The target was an acetyltransferase from Burkholderiaceae. Its site combined a stretch of beta strands with neighboring loops and helices, presenting both nonpolar and charged side chains.

The target sequence was: MSTPTLRLIDRQLSSDIKRLQTVLEGAPGYSLAVEGRLPSPCAAIDVLDALPPGKDYADKFVYEIAHDGEAVGCLEMVKGYPETDIAFIGLLLFREESQGRGFGPQVLQIAEAICTDWQCRALRIAVIDTNPRALEFWKREGFIELLRKPAIGYAGQAIVMERGLVTRA

The starting design, a 64-residue minibinder, was: SEEERERRRERARRLLRAFRDYLEKDPHNPDEAFLAYFLVKQIAAVLRSMPPDERREILEYFLQ

Here is the predicted structure of the unmutated complex.
């Protein structure tokens, strides 16, 4: 069984935006759990356009996750956020029909390699507690909670979690 | 409906005020940084859902 691959999405290319939109629409449970509604028609544009304070698009990478020629998910990473030696994962999402196939851990290994290339010390994420399946995934993958706070605009708390890299020679 | 549009405007105002408060307090605090990105994502989405004139009015009010 082949390993999924990553392809960088070009935010200026309408076909790439449409492919990402299809992925997001194939995962309505995430939007319902986090935002309380189905994905908007502009969800892909919103994912591509958002920037954390102090970063620019040179620091933001949105990948299509592909397996056997099909787009099965997406991965968003921000280099050096919120600290210069941290790689932030802003979104790791799979189409619902592609879930339960072991892709999450495999893609996370690729994200670790990217984090190492960036000379970052750790991967960091934030998950909303109204999405317990995501929280369980991050815990299984060895992420440890750093803090949690009410997330203005969401129904629950944002839980910040982190995993240091395992260095191998 | 006008009720839905007013709820949208109120949501936008609340999110923008929260983001301004973040910027004025301690924007370099890494413990708070993740909240800023959540706010940015929500602000971008709600502004994109507005007609251009409504978006402009909300942004002009916030910048005062």

Nothing was measured at the bench: all structures and effects on binding were computed. The binder met the site mainly through its second helix, with its first helix alongside. At each step, a script made one change to the working design, meaning the best design up to that point.

## Step 1: L35S

Modeling suggested that, upon L35S, the binder lost much of its affinity. The leucine, in the second helix, had rested against target K149, whose long side chain offers a nonpolar flank. With a small, polar serine there, the model could not place the binder reliably, so the loss of nonpolar bulk was only a plausible cause. Leucine stayed.

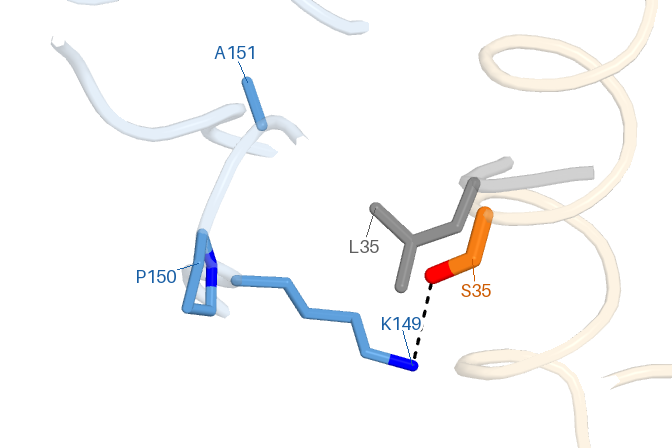
L35S, with the old side chain in gray, the new one in orange, and target K149, P150 and A151 in blue. Dashes in these pictures mark polar contacts in a single prediction; only those that persist from model to model count as bonds in the text.

## Step 2: F34I

Following F34I, predicted binding was enhanced. In the second helix, phenylalanine had touched target A126, L147, A158 and V160. Isoleucine kept V160 and otherwise turned to target P82, F88 and R124. Nearby, binder P30 gained contact with target P82 as binder A33 lost it, and binder A36 left target P53. The compact, branched side chain perhaps fitted this patch better than a flat ring. F34I entered the working design.

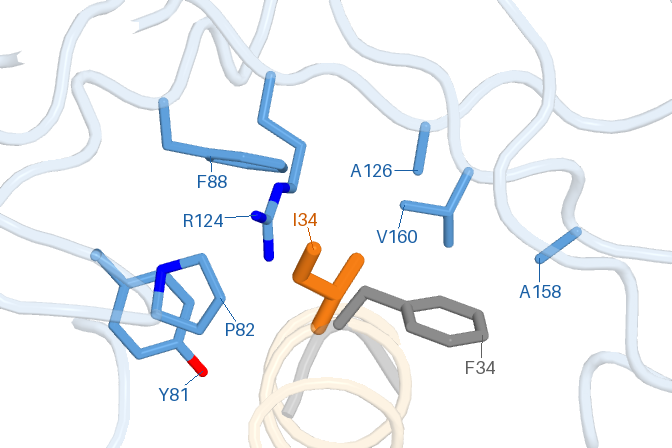
F34I among target P82, F88, R124, A126, A158 and V160.

## Step 3: R48G

Once R48G was made, the binder was expected to grip far more loosely than the working design. This second-helix arginine had lain against target C42 and I45 and formed salt bridges with target D46 and D49. Glycine only grazed C42. Some packing appeared elsewhere, but binder Q42 lost its hydrogen bond to the backbone of target I152. Stripping a positive partner from an acidic patch was the likely cost, and the change was dropped.

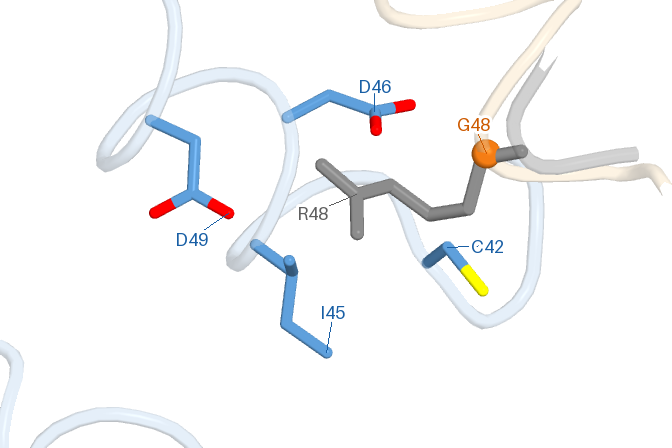
R48G beside target C42, I45, D46 and D49.

## Step 4: A33V

The model suggested that A33V cost the binder affinity. Early in the second helix, alanine had touched target Y81 and hydrogen-bonded to it through the backbone. Valine did the same and also reached target P82, while binder D31 gained a salt bridge to target R124 and binder Y37 settled against target E76. These added contacts did not explain the loss. Alanine remained.

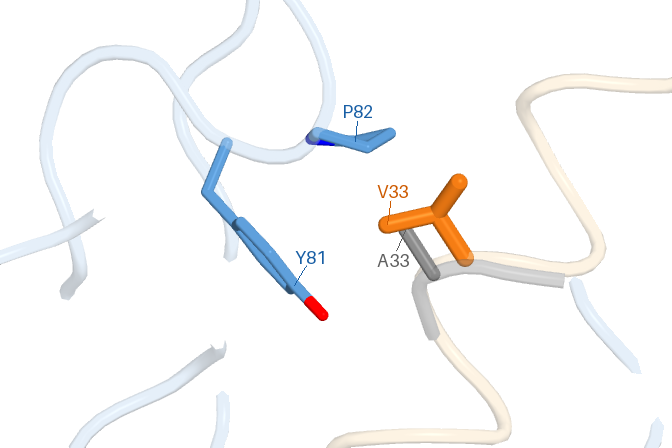
A33V next to target Y81 and P82.

## Step 5: I34V

After I34V, computed binding was reduced. Valine, a carbon shorter than isoleucine, still met target P82, F88 and V160 but no longer reached target R124. Taken with the phenylalanine result, this pointed to a preference for a particular size and shape, with valine too short to fill the space. Isoleucine was kept.

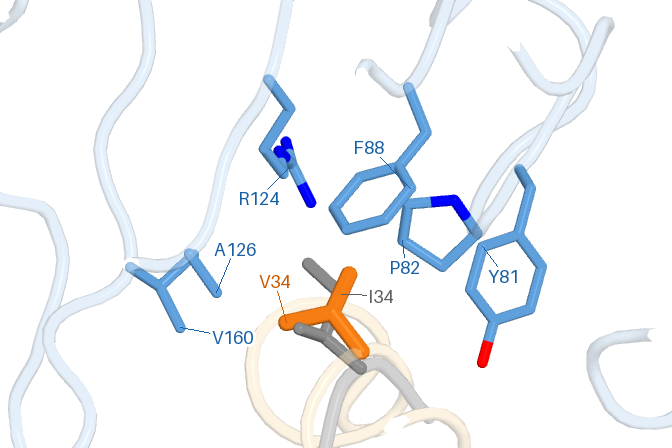
I34V among target P82, F88, R124 and V160.

## Step 6: Y37M

With Y37M in place, the predicted grip was much looser. From the second helix, tyrosine had nestled among target A50, L51, P52, Y81 and F88, making hydrogen bonds to target K60, E76 and the backbone of A50. Methionine gave no trustworthy bound arrangement, presumably because it offered neither the ring nor the hydroxyl. The change was discarded.

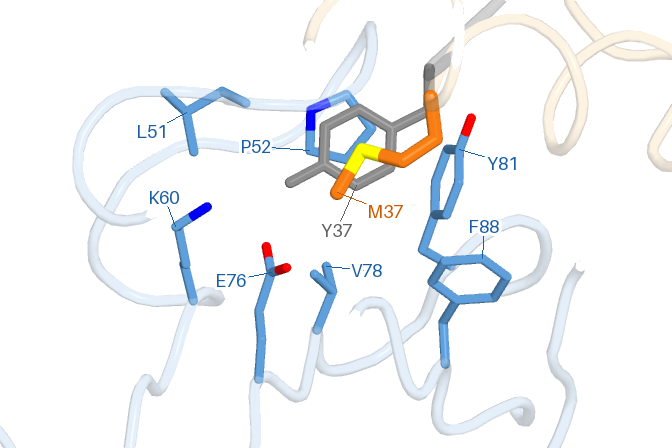
Y37M surrounded by target L51, P52, K60, E76, Y81 and F88.

## Step 7: R14E

Modeling indicated that, upon R14E, the binder lost affinity. The arginine, in the first helix, had only brushed target G153, whereas glutamate lay against target I152. A negative charge beside that nonpolar side chain may have been unfavorable, though the contacts did not settle the matter. Arginine stayed.

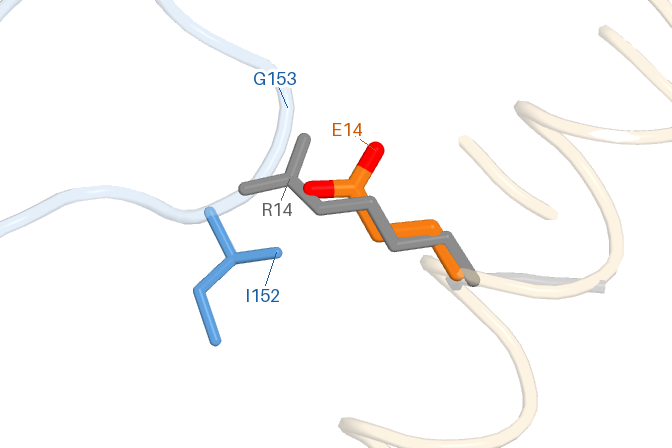
R14E near target I152 and G153.

## Step 8: R48Y

Following R48Y, predicted binding fell sharply. Tyrosine kept arginine's contact with target I45 but lost target C42 and the salt bridges to target D46 and D49. Both a tiny and a bulky neutral residue had now fared badly here, which suggested that the acidic patch called for positive charge. The working design kept R48.

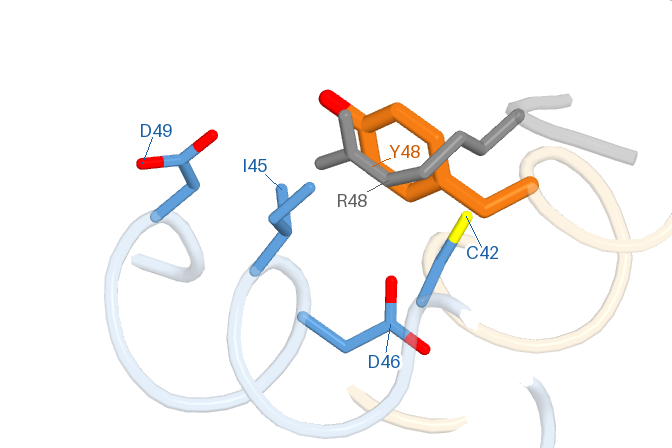
R48Y facing target C42, I45, D46 and D49.

## Step 9: L15V

Once L15V was made, the binder was expected to hold on far more weakly. This first-helix leucine had only skimmed target I152 and G153, yet with valine the model found no dependable placement. Such light contact did not account for the effect. Valine is less comfortable in helices and may have disturbed the binder's own fold. Leucine was retained.

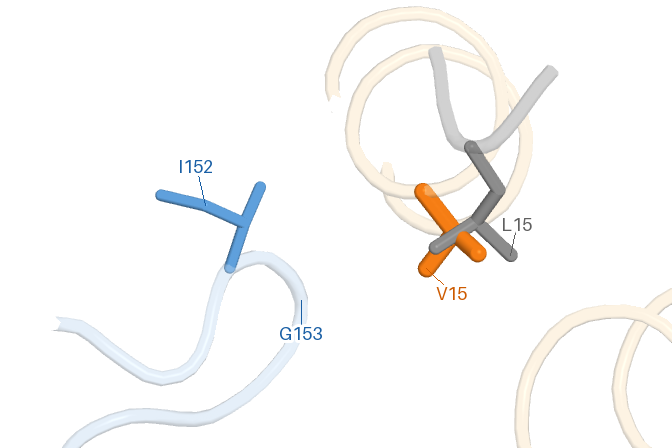
L15V beside target I152 and G153.

## Step 10: D53E

Modeling suggested that the binder roughly retained its affinity upon D53E. This position lay in the third helix, and neither residue made lasting contact with the target. The swap preserved the negative charge and apparently left the interface alone. It was not carried forward.

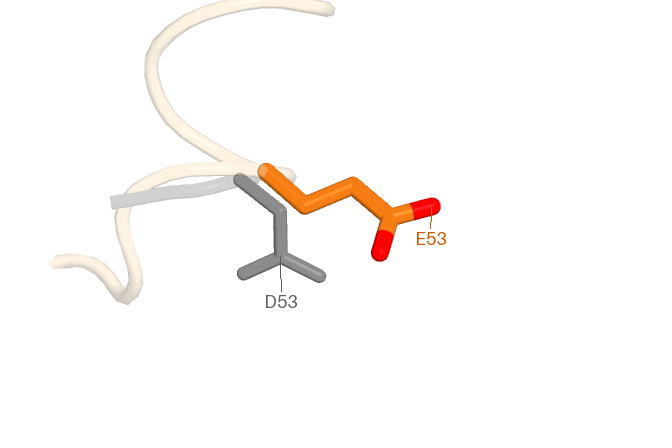
D53E, with no target residue near enough to be drawn.

## Step 11: P30A

After P30A, modeled binding was reduced. At the start of the second helix, proline had rested on target P82 and E83, while alanine made only glancing contact with those residues and target R124. Proline's rigid ring probably supplied a packing surface and may also have helped set the start of the helix. Proline remained.

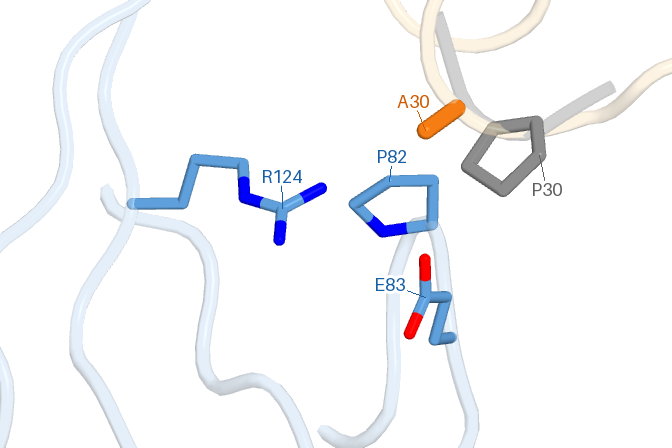
P30A near target P82, E83 and R124.

## Step 12: Y22I

With Y22I made, the binder was predicted to grip more loosely than the working design. The first-helix tyrosine had lightly touched target P53, and isoleucine had no persistent target contact. That small difference was a thin explanation, so packing within the binder may have contributed. The change was set aside.

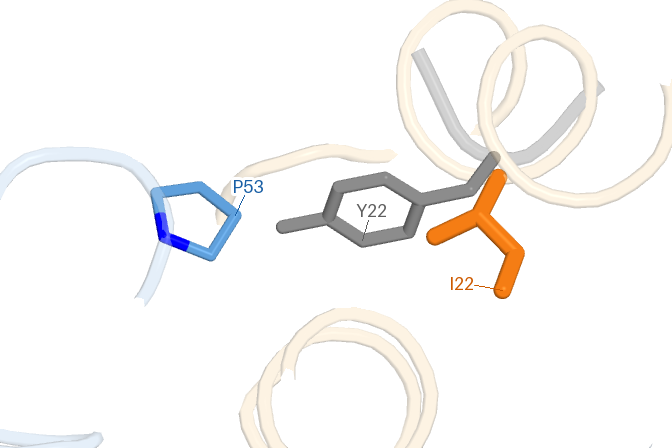
Y22I near target P53.

## Step 13: R14K

The model suggested that R14K left affinity about where it was. Arginine's faint contact with target G153 gave way to lysine's faint contact with target I152. Exchanging long, positive side chains at the rim seemed to matter little, and the working design stood.

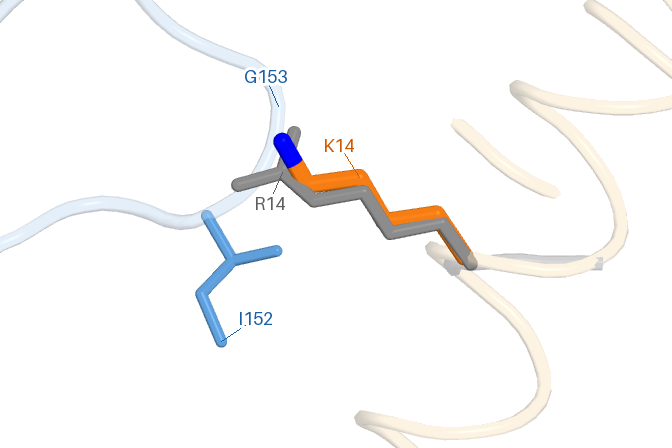
R14K alongside target I152 and G153.

## Step 14: R14V

Following R14V, predicted binding was essentially unaltered. Valine just grazed target I152, where arginine had grazed target G153. Since a neutral residue served about as well as a positive one, the earlier glutamate penalty more likely came from adding negative charge than from removing positive charge. Arginine again stayed.

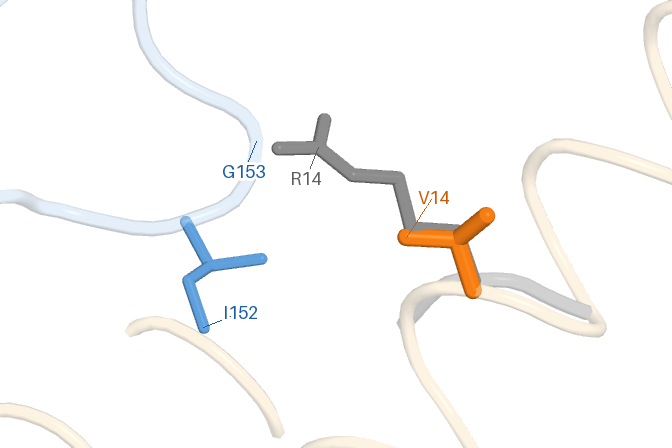
R14V next to target I152 and G153.

## Step 15: A44V

Once A44V was made, the binder was expected to grip more tightly than the working design. The second-helix alanine had made no lasting target contact. Valine reached target D46 and A50, and binder Y37 now also pressed against target E76. The extra methyl groups plausibly filled a gap at the interface. A44V joined F34I in the working design.

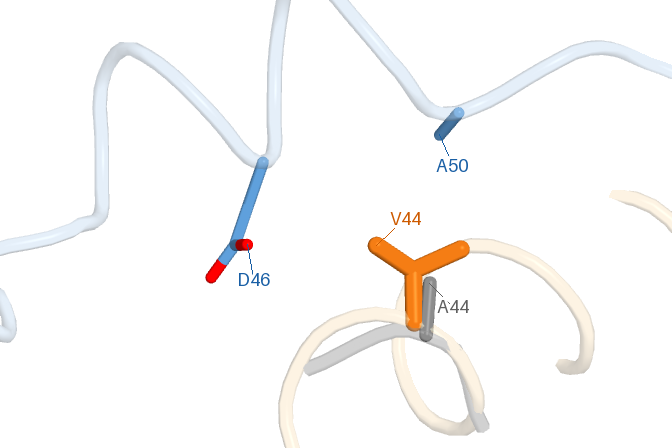
A44V facing target D46 and A50.

## Step 16: Y37I

Modeling suggested that, upon Y37I, the binder lost a great deal of affinity. Tyrosine had linked the target's A50 to P52 loop with target K60, E76, Y81 and F88. Isoleucine, like methionine, left the binder's placement uncertain. Nonpolar character alone seemed insufficient, although neither change separated the ring's role from the hydroxyl's. Tyrosine was kept.

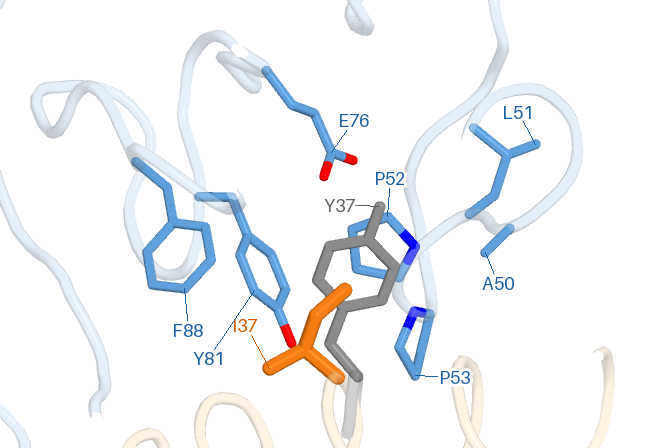
Y37I among target A50, L51, P52, E76, Y81 and F88.

## Step 17: E32A

After E32A, computed binding was about the same. The glutamate, early in the second helix, had formed a salt bridge with target K149, and alanine made no stable contact. That bridge may have been worth little because water competes well for exposed charges. The change was not adopted.

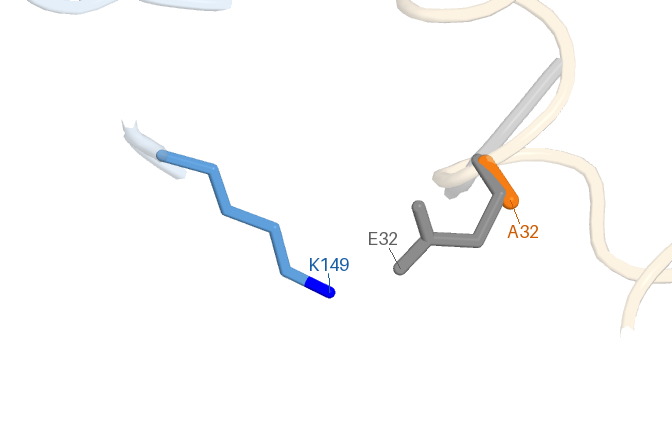
E32A beside target K149.

## Step 18: F38L

With F38L in place, the predicted grip tightened. In the middle of the second helix, phenylalanine had touched target A126, I128, Y154 and A158. Leucine kept A126 and Y154 and added a backbone hydrogen bond to the latter. Binder Q42 also gave up its hydrogen bond to the backbone of target I152, bonding instead to target E35 and R37 and resting against E35. The smaller side chain may have allowed this rearrangement. F38L was carried forward.

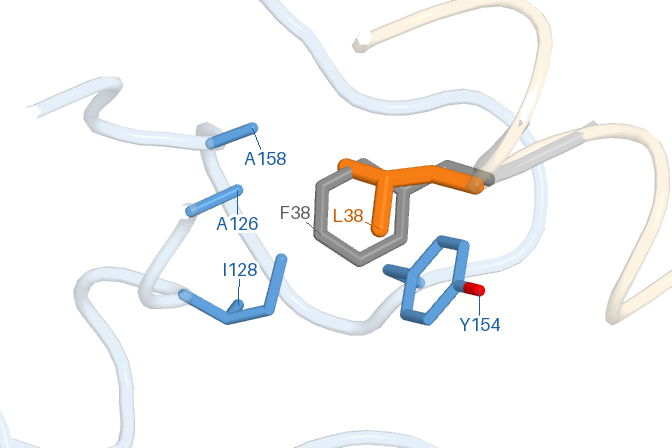
F38L among target A126, I128, Y154 and A158.

## The resulting design

The best design combined F34I, F38L and A44V. It was predicted to bind far better than the start, and its interface was modeled with confidence.

Its sequence was: SEEERERRRERARRLLRAFRDYLEKDPHNPDEAILAYLLVKQIVAVLRSMPPDERREILEYFLQ

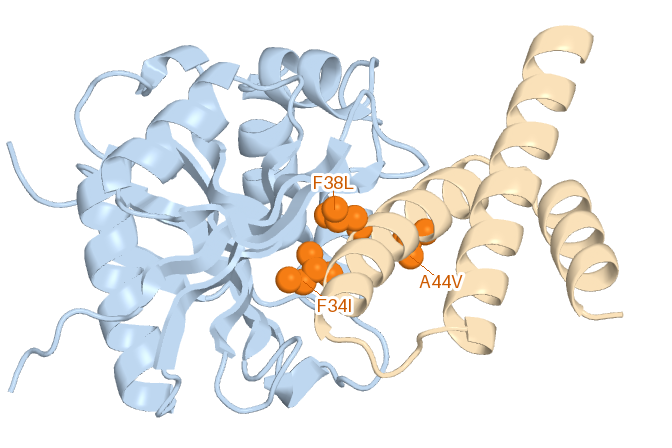
The whole final complex, with the target in pale blue, the binder in pale orange, and the side chains changed by F34I, F38L and A44V as orange spheres.

## What the target wanted

The predictions favored an interface carried by the binder's second helix. Its clearest needs were tyrosine at 37, for a pocket both nonpolar and hydrogen-bonding, and arginine at 48, opposite target D46 and D49. Medium-sized nonpolar side chains suited the positions around them: isoleucine at 34, leucine at 35 and 38, and valine at 44. Proline was preferred at 30 and alanine at 33. Binder K41 and Q42 made polar contacts but were never varied.

The predictions disfavored methionine or isoleucine at binder position 37, neutral replacements at 48, serine at 35, valine at 33 or 34, and glutamate at 14. They also favored keeping binder L15 and Y22, despite their light target contacts when tested, while the salt bridge from binder E32 appeared dispensable. Overall, they favored side chains matched to the local shape and charge over simply adding bulk or contacts.